# Nanobody variants against a polymerase beta nucleotidyltransferase domain-containing protein

Target, a polymerase beta nucleotidyltransferase domain-containing protein from Cytophagales: MAIVTDLEKVNWKVTDIMKKHYGESLAKIILYGSYARGDFHEESDVDYVVLLDRENVSPFMEVTTTVSDRNDYYLETFIHISAVVVSHSQYLTSNRPFYKEVRKDGKVIYERGLVPSFA

Starting nanobody binder, numbered sequentially along the chain: QVQLQESGGGLVQAGGSLRLSCAASGIISNVLGMAWYRQTPGKQRERIAIINSRGRIQYVDSVKGRFTISRDDAKNTMYLQMNSLIPEDTAVYYCNLRRLSGYELVAFWGRGTQVTVSS

In silico complex, binder last:
């Protein structure tokens, strides 16, 4: 019941939310965590990293930017979207353990300027 | 900052009924949902019933038609009416509450109450 059975719908919804708030600054969205690895359970959030082509990204401010839309989705679906919004350039260069995990296990679900694969 | 107190567990014969209660206290504003989970030794905890702040309800198939979740907003109490109990319902039952704390969706747990169904 709480396990996400239509991850593609969740990916689409997250992309819709982020495009609404970030427009052309939105470079990439990466699914990570248990849903990317396939070891999720009923308590698992669906975890995303959102990469912006912007140098001064405040993760706290960006949580406040999207919280209302993410809460509305939870109220309709019982699915909790967890989104960490960071600078694209900082993601590419940082060696923090969090970023290493995302680079190891993450799956790109949106990238600006690319046509989604149909295969 | 949220405290959950379960009650109503115990020993019951197969075919019998129990009503579990979960009283919530502390900071209980901005509650988005409450749920019942259960866990048997050696297995992952399973969410069996959930009710959101707008009254939407979901059950897992194994309890649908036998268990009923409800809440009394005046008493800040959630209930689980369990009918037609079978030995497979034997578990520790946990109350769960999710609320918006600032900009984060945060979960709180009760200590659990044992339900034992004898054949």
């Amino acid at each position: 019941m709480a396990i996400v059975t239509d991850l593609e719908k969740v990916n689409w919804k997250v992309t819709d939310i982020m495009k609404k708030h970030y427009g052309e600054s939105l470079a990439k969205i990466i699914l990570y965590g248990s849903y990317a690895r396939g070891d999720f359970h009923e308590e698992s959030d669906v975890d995303y990293v959102v990469l912006l082509d912007r140098e001064n990204v405040s993760p706290f401010m960006e949580v406040t930017t999207t919280v209302s839309d993410r809460n509305d989705y939870y109220l309709e679906t019982f699915i909790h979207i967890s989104a960490v919004v960071v600078s694209h350039s900082q993601y590419l260069t940082s060696n923090r353990p969090f970023y290493k995990e995302v680079r190891k296990d993450g799956k790109v679900i949106y990238e600006r300027g690319l046509v989604p694969s149909f295969a | 900052q949220v405290q959950l107190q379960e009650s109503g567990g115990g020993l019951v014969q197969a075919g019998g009924s129990l009503r579990l209660s979960c009283a919530a206290s502390g900071i209980i504003s901005n509650v988005l949902g409450m749920a019942w989970y259960r866990q048997t030794p050696g297995k992952q905890r399973e969410r069996i019933a959930i009710i959101n702040s707008r009254g939407r309800i979901q059950y897992v198939d194994s309890v649908k038609g036998r268990f009923t979740i409800s809440r009394d907003d005046a008493k800040n109490t959630m209930y689980l009416q369990m009918n037609s109990l079978i030995p497979e319902d034997t578990a520790v039952y946990y109350c769960n509450l999710r609320r918006l704390s600032g900009y984060e969706l945060v979960a709180f747990w009760g200590r659990g109450t044992q339900v034992t169904v004898s054949s």

All structures and binding changes were computed predictions, and none was checked by measurement.

## 1. V31→Q + R54→K

V31→Q + R54→K was predicted to be unfavorable for binding. In the starting binder, V31 in CDR1 had no stable contact, while R54 in CDR2 lay against target L75. The variant could not be placed reliably on the target, so its contacts offered no explanation. The starting design remained the current lead.

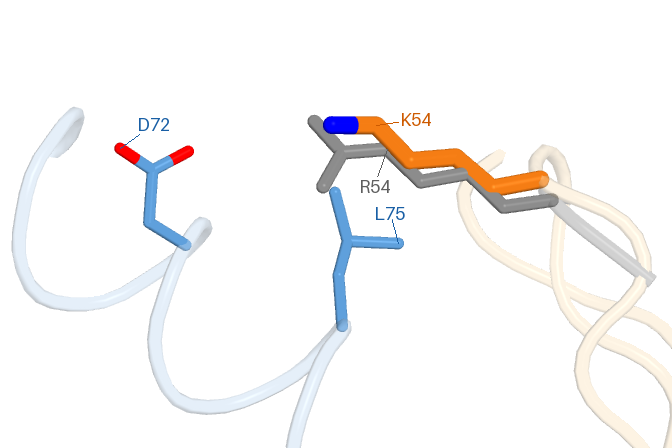
R54→K near target D72 and L75, with the old side chain in gray, the new one in orange and target residues in blue. Throughout, dashed lines are the polar contacts of just the one model drawn; the discussion ignores those that don't recur across predictions.

## 2. I50→W

The I50→W variant looked, in prediction, like a worse binder than the current lead. Binder I50 in CDR2 had made a hydrophobic contact with target F78, and with tryptophan no dependable pose emerged. The larger, rigid side chain may have fitted poorly beside that ring.

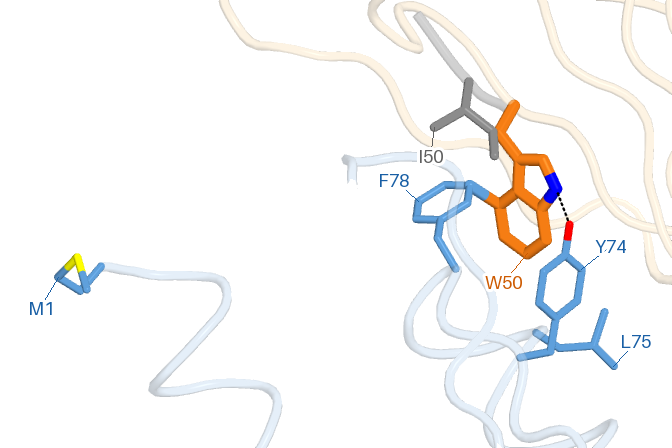
I50→W with target M1, Y74, L75 and F78.

## 3. Q58→F

Q58→F was modelled as a probable impairment. Binder Q58 in CDR2 had also rested on target F78. Phenylalanine could in principle pair with that ring, but the variant's placement was uncertain and the cause remained unclear.

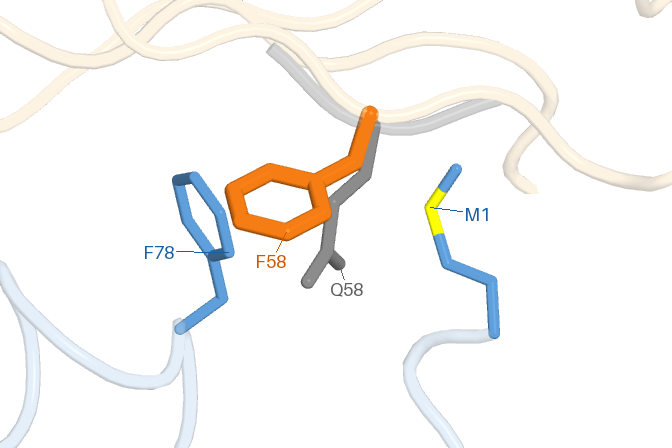
Q58→F overlaid on the earlier design's pose, with target M1 and F78.

## 4. V31→Q + G33→I

V31→Q + G33→I was predicted to be favorable for binding, and the variant became the current lead. Neither CDR1 position had engaged the target consistently. Now binder Q31 grazed target L75, and binder I33 nestled against target Y74, L75 and F78. Replacing glycine with a branched hydrocarbon plausibly filled space over this hydrophobic patch, although neither mutation was tested alone.

The pose also shifted. Binder N52 gained a hydrogen bond to the backbone of target E76, binder L100 reached target L75, and binder Y103 formed a backbone hydrogen bond with target N71. In exchange, binder L32 left target N71 and Y74, and binder R47 lost its backbone hydrogen bond with target E42.

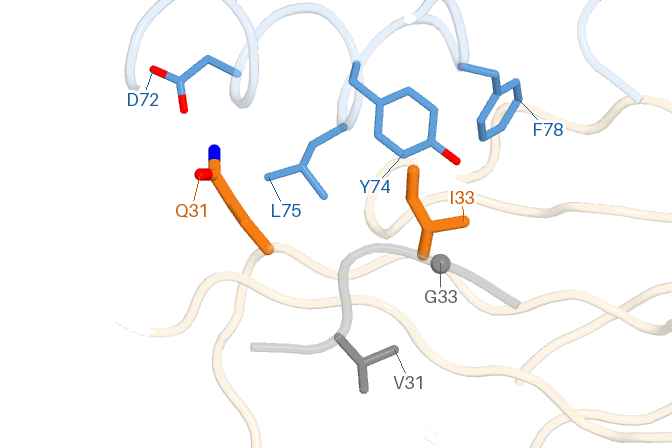
V31→Q + G33→I with target D72, Y74, L75 and F78.

## 5. N52→Y + Y103→F

The modelled N52→Y + Y103→F variant looked like a much worse binder than the current lead. Binder N52 had hydrogen-bonded to the backbone of target L75 and E76, at a helix end. Binder Y103 in CDR3 had contacted target T64, V67 and N71. No convincing pose remained. Tyrosine may have been too long to sit against the helix end, though removing the hydroxyl at binder position 103 could also have mattered.

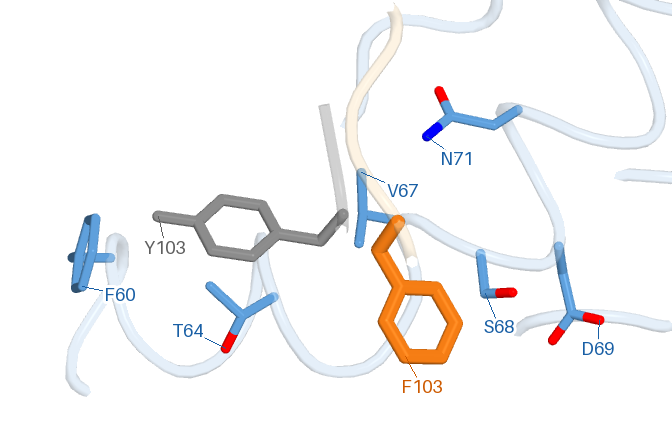
Y103→F overlaid on the earlier design's pose, with target residues including T64, V67 and N71.

## 6. Q31→L + R98→P

Q31→L + R98→P came out as a probable impairment in predicted binding. Binder Q31 had only brushed target L75, whereas binder R98 in CDR3 had leaned on target Y74. The variant had no reliable placement. Proline restricts the backbone and lacks an amide hydrogen, so it may have distorted the base of CDR3, but its effect was not isolated.

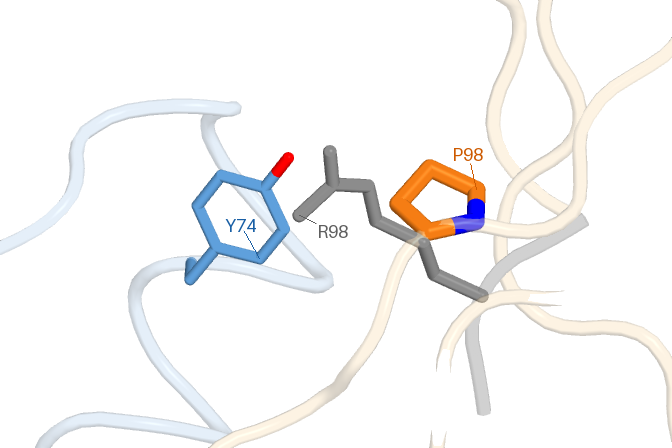
R98→P overlaid on the earlier design's pose, with target Y74.

## 7. L32→D + L105→I

L32→D + L105→I was predicted to be roughly neutral for binding and was not kept. Binder position 32 lost its marginal contact with target L75. In CDR3, L105 had touched target N71, Y74 and L75, while I105 touched target Y74 and H80. Binder L100 picked up target Y74, but the hydrogen bonds from binder N52 to target E76 and from binder Y103 to target N71 disappeared. These gains and losses may have cancelled.

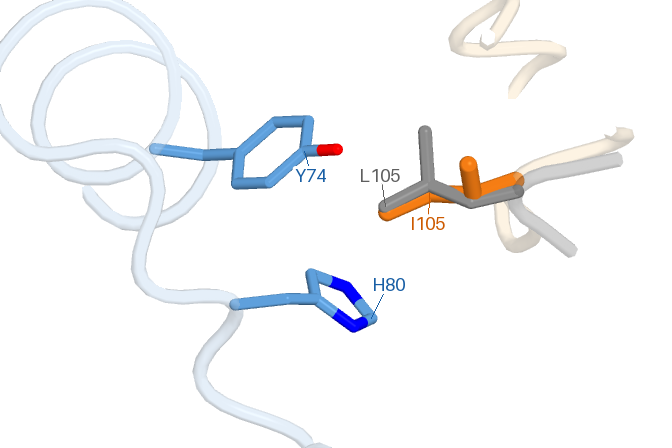
L105→I with target Y74 and H80, the old binder overlaid on the new pose.

## 8. Q58→F

This time the modelled Q58→F variant looked like neither a better nor a worse binder than the current lead, which stayed in place. Binder Q58 had contacted target M1, A2 and F78 and hydrogen-bonded to the A2 backbone. Phenylalanine kept those neighbors and added target I3 and E42, but gave up the hydrogen bond, perhaps offsetting the wider packing.

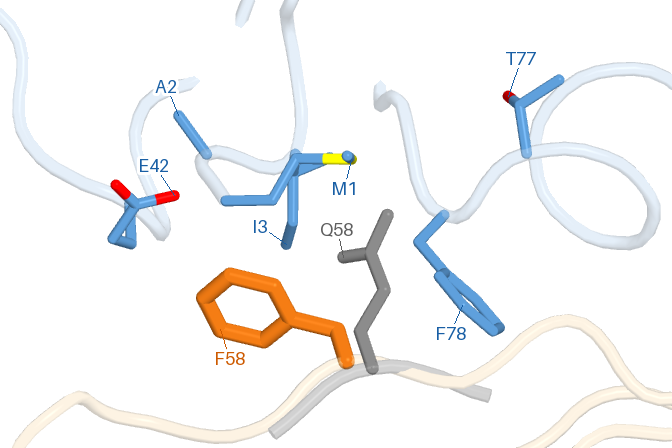
Q58→F with target M1, A2, I3, E42, T77 and F78.

## 9. N52→Y + Q58→L

N52→Y + Q58→L was computed as a probable impairment, and a large one. It replaced two binder amides that had hydrogen-bonded to the target backbone, N52 at target L75 and E76 and Q58 at target A2. No trustworthy pose was found. A second large setback involving N52→Y suggested crowding at that position, although it was again paired with another mutation.

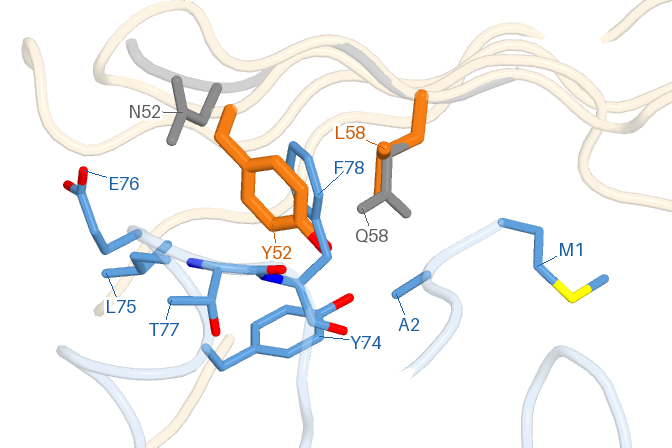
N52→Y + Q58→L overlaid on the earlier design's pose, with target residues including A2, L75, E76 and F78.

## 10. R54→P + R56→F

R54→P + R56→F was predicted to be strongly unfavorable for binding. Binder R54 had formed a salt bridge with target E76, while binder R56 had hydrogen-bonded to that residue's backbone and lain against target F78. The new pose was uncertain. Removing two positive charges beside an acidic residue was a plausible cause, as was strain from proline in CDR2.

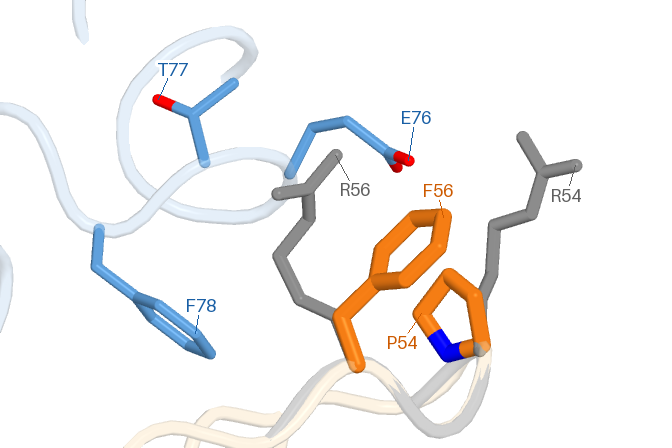
R54→P + R56→F overlaid on the earlier design's pose, with target E76, T77 and F78.

## 11. I50→W + Y103→S

The I50→W + Y103→S variant looked, by computation, like a worse binder than the current lead. Binder I50 had touched target F78, and binder Y103 had covered target T64 and V67, with a backbone hydrogen bond to target N71. No dependable pose emerged. Tryptophan had already been disfavored alone, and serine offered little surface to replace the tyrosine ring.

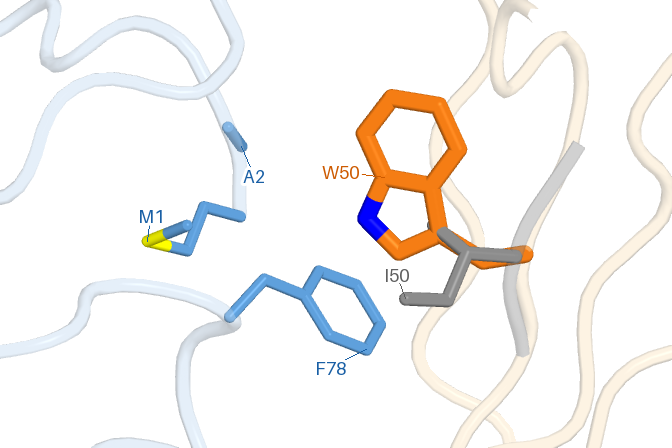
I50→W with target M1, A2 and F78.

## 12. I33→Y + I51→E

I33→Y + I51→E was modelled as a probable severe impairment. Binder I33 had sat among target Y74, L75 and F78, while binder I51 in CDR2 had only skimmed that phenylalanine. The variant could not be positioned with confidence. Tyrosine may have overfilled the patch, or glutamate may have disturbed the binder's own packing.

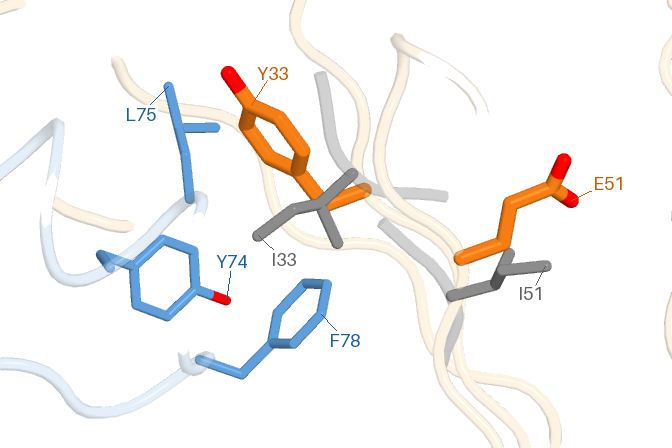
I33→Y + I51→E with target Y74, L75 and F78.

## 13. I51→K

I51→K was predicted to be unfavorable for binding and left no reliable pose. The faint contact between binder I51 and target F78 did not explain this. Since variants with either charge here fared poorly, isoleucine may have supported the shape of CDR2 from within.

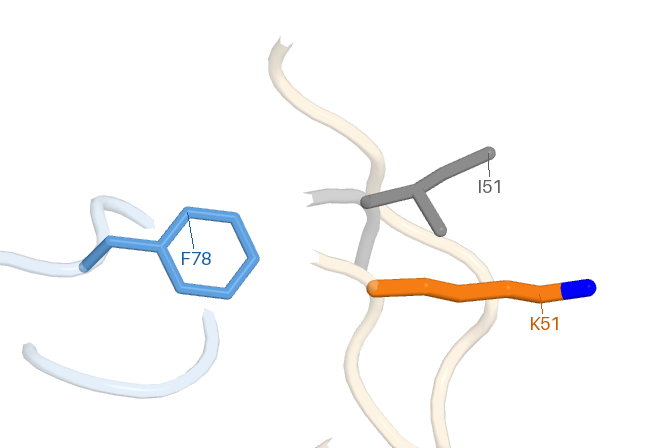
I51→K with target F78.

## 14. N52→S + R54→K

The modelled N52→S + R54→K variant looked like a much better binder than the current lead and replaced it. Binder S52 kept the hydrogen bond to the target L75 backbone and the contact with target F78. It lost the bond to target E76 but packed against L75. Where binder R54 had paired only with target E76, K54 formed salt bridges with both D72 and E76 and lay along L75 and E76.

Elsewhere, binder R56 gained packing with target E76, and binder L100 with target Y74. The backbone hydrogen bond with target N71 passed from binder Y103 to G102, and binder L105 left target N71 and L75.

The smaller serine may have let CDR2 settle where lysine could reach both acids. R54→K had also been part of the disfavored variant 1, so any benefit from it probably depended on its surroundings.

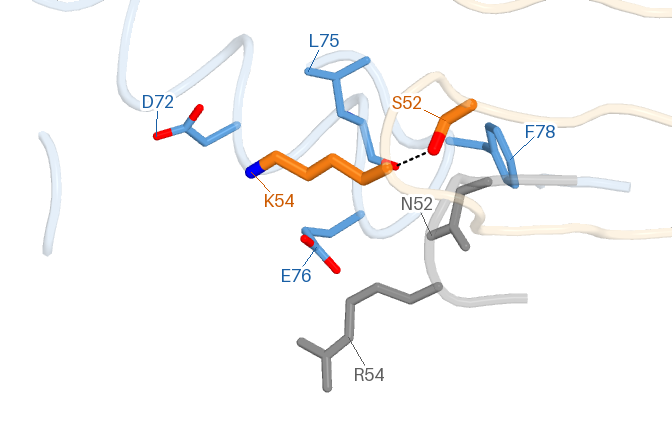
N52→S + R54→K with target D72, L75, E76 and F78.

## 15. Q58→L

Q58→L was computed as a probable improvement and was carried into the current lead. Binder Q58 had by then been contacting only target F78, without its earlier hydrogen bond. Leucine kept that contact, while binder K54 lost some packing against target E76. With the amide no longer bonded to the target, a nonpolar side chain plausibly suited the ring better. This also cast more suspicion on N52→Y in variant 9.

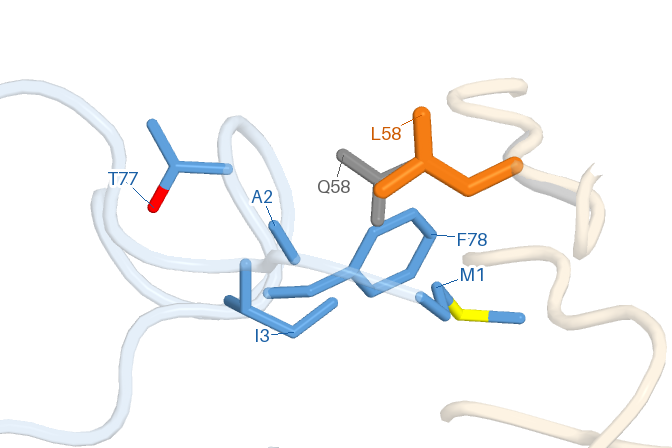
Q58→L with target M1, A2, I3, T77 and F78.

## 16. I33→W + L105→Y

I33→W + L105→Y was predicted to be highly unfavorable for binding. Binder I33 had fitted against target Y74, L75 and F78, and binder L105 against target Y74 and H80. With both enlarged, no credible pose was obtained. As in variant 12, an aromatic at binder position 33 may have been too bulky, though neither variant isolated it.

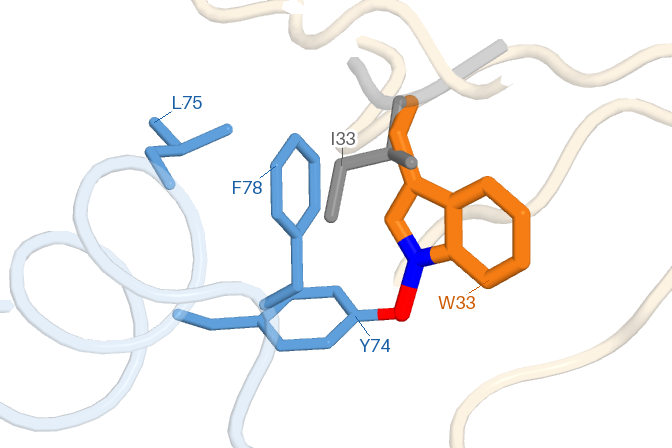
I33→W with target Y74, L75 and F78.

## 17. I57→S + L58→F

The I57→S + L58→F variant looked, in prediction, like a worse binder than the current lead. Binder position 57 only brushed target F78 before and after. Binder F58 kept target F78 and added M1 and I3. Binder D61 gained a hydrogen bond to the target M1 backbone, while binder V60 lost contact with that residue. The contacts did not explain the decline, but serine may have weakened packing within CDR2.

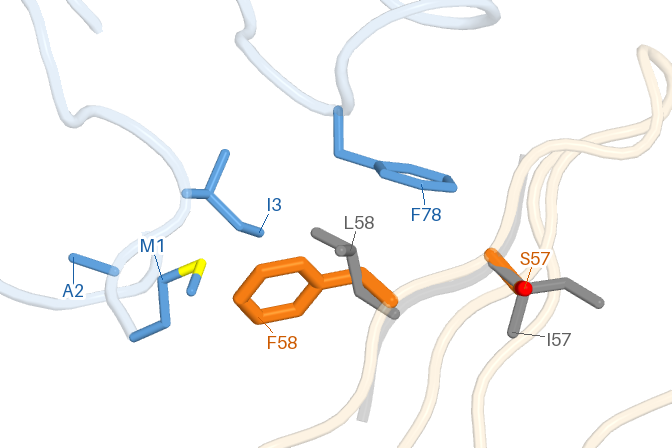
I57→S + L58→F with target M1, A2, I3 and F78.

## 18. S53→I + L100→W

S53→I + L100→W was modelled as a probable major impairment. Binder L100 in CDR3 had covered target N71, Y74 and L75. Tryptophan hydrogen-bonded to target N71 and reached H80, but abandoned Y74 and L75. Binder I53 pressed on target L75, which serine had only grazed, and binder L32 replaced Q31 against that leucine. Binder G102 lost its backbone hydrogen bond with target N71. Pulling CDR3 off the hydrophobic patch may have outweighed the gains, though either mutation could have contributed.

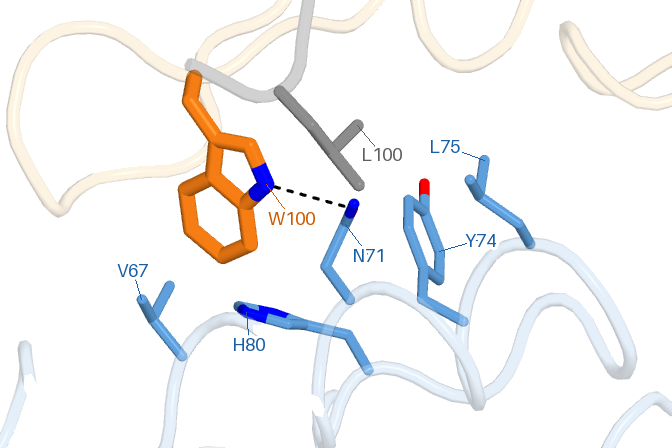
L100→W with target V67, N71, Y74, L75 and H80.

## 19. I50→F

I50→F was predicted to be unfavorable for binding and was not kept. Binder position 50 retained target F78 and exchanged target M1 for I3. Binder R47 gained packing and a hydrogen bond to the backbone at target E42, but binder I33 lost target L75. Together with the tryptophan variants, this suggested that extra bulk here disturbed the neighboring hydrophobic fit.

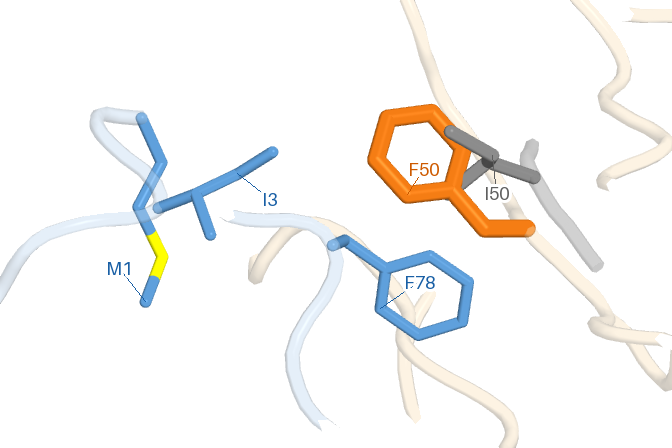
I50→F with target M1, I3 and F78.

## Final design and target preferences

The best design was variant 15, carrying V31→Q + G33→I + N52→S + R54→K + Q58→L. It was predicted to bind far better than the starting design, and its interface was modelled with confidence.

Final sequence: QVQLQESGGGLVQAGGSLRLSCAASGIISNQLIMAWYRQTPGKQRERIAIISSKGRILYVDSVKGRFTISRDDAKNTMYLQMNSLIPEDTAVYYCNLRRLSGYELVAFWGRGTQVTVSS

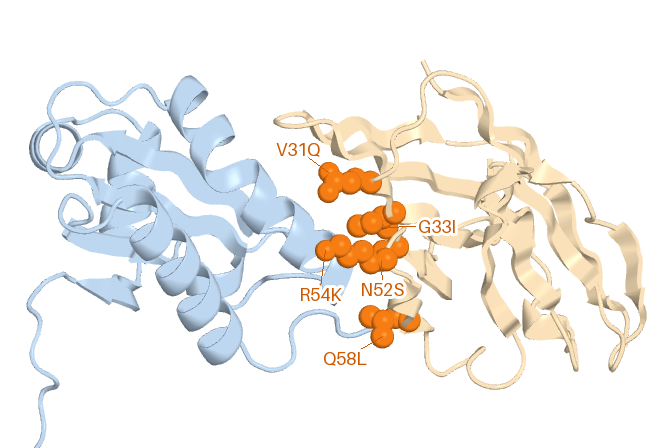
The final complex, with the target in pale blue, the binder in pale orange and side chains that differ from the start as orange spheres.

The predictions favored covering target Y74, L75 and F78 with medium-sized aliphatic side chains, supplied by binder I33, I50, L58, L100 and L105. Beside this patch, they favored the combination of a small hydrogen-bond donor at binder position 52, facing the target L75 backbone, and lysine at 54, bridging target D72 and E76. Binder R56 lay against target E76 and F78. Further polar contacts joined binder Y37 and R98 to target E43, binder R98 to target Y74, and the binder G102 backbone to target N71, although their individual contributions were not tested.

The predictions disfavored aromatics at binder position 50 and charge at 51, and phenylalanine at 58 brought no gain even when it touched more of the target. Variants with aromatics at binder positions 33, 52 or 100, or proline at 54 or 98, also fared poorly, though each carried a second mutation. Overall, a close hydrophobic fit bordered by complementary charges was favored over added bulk.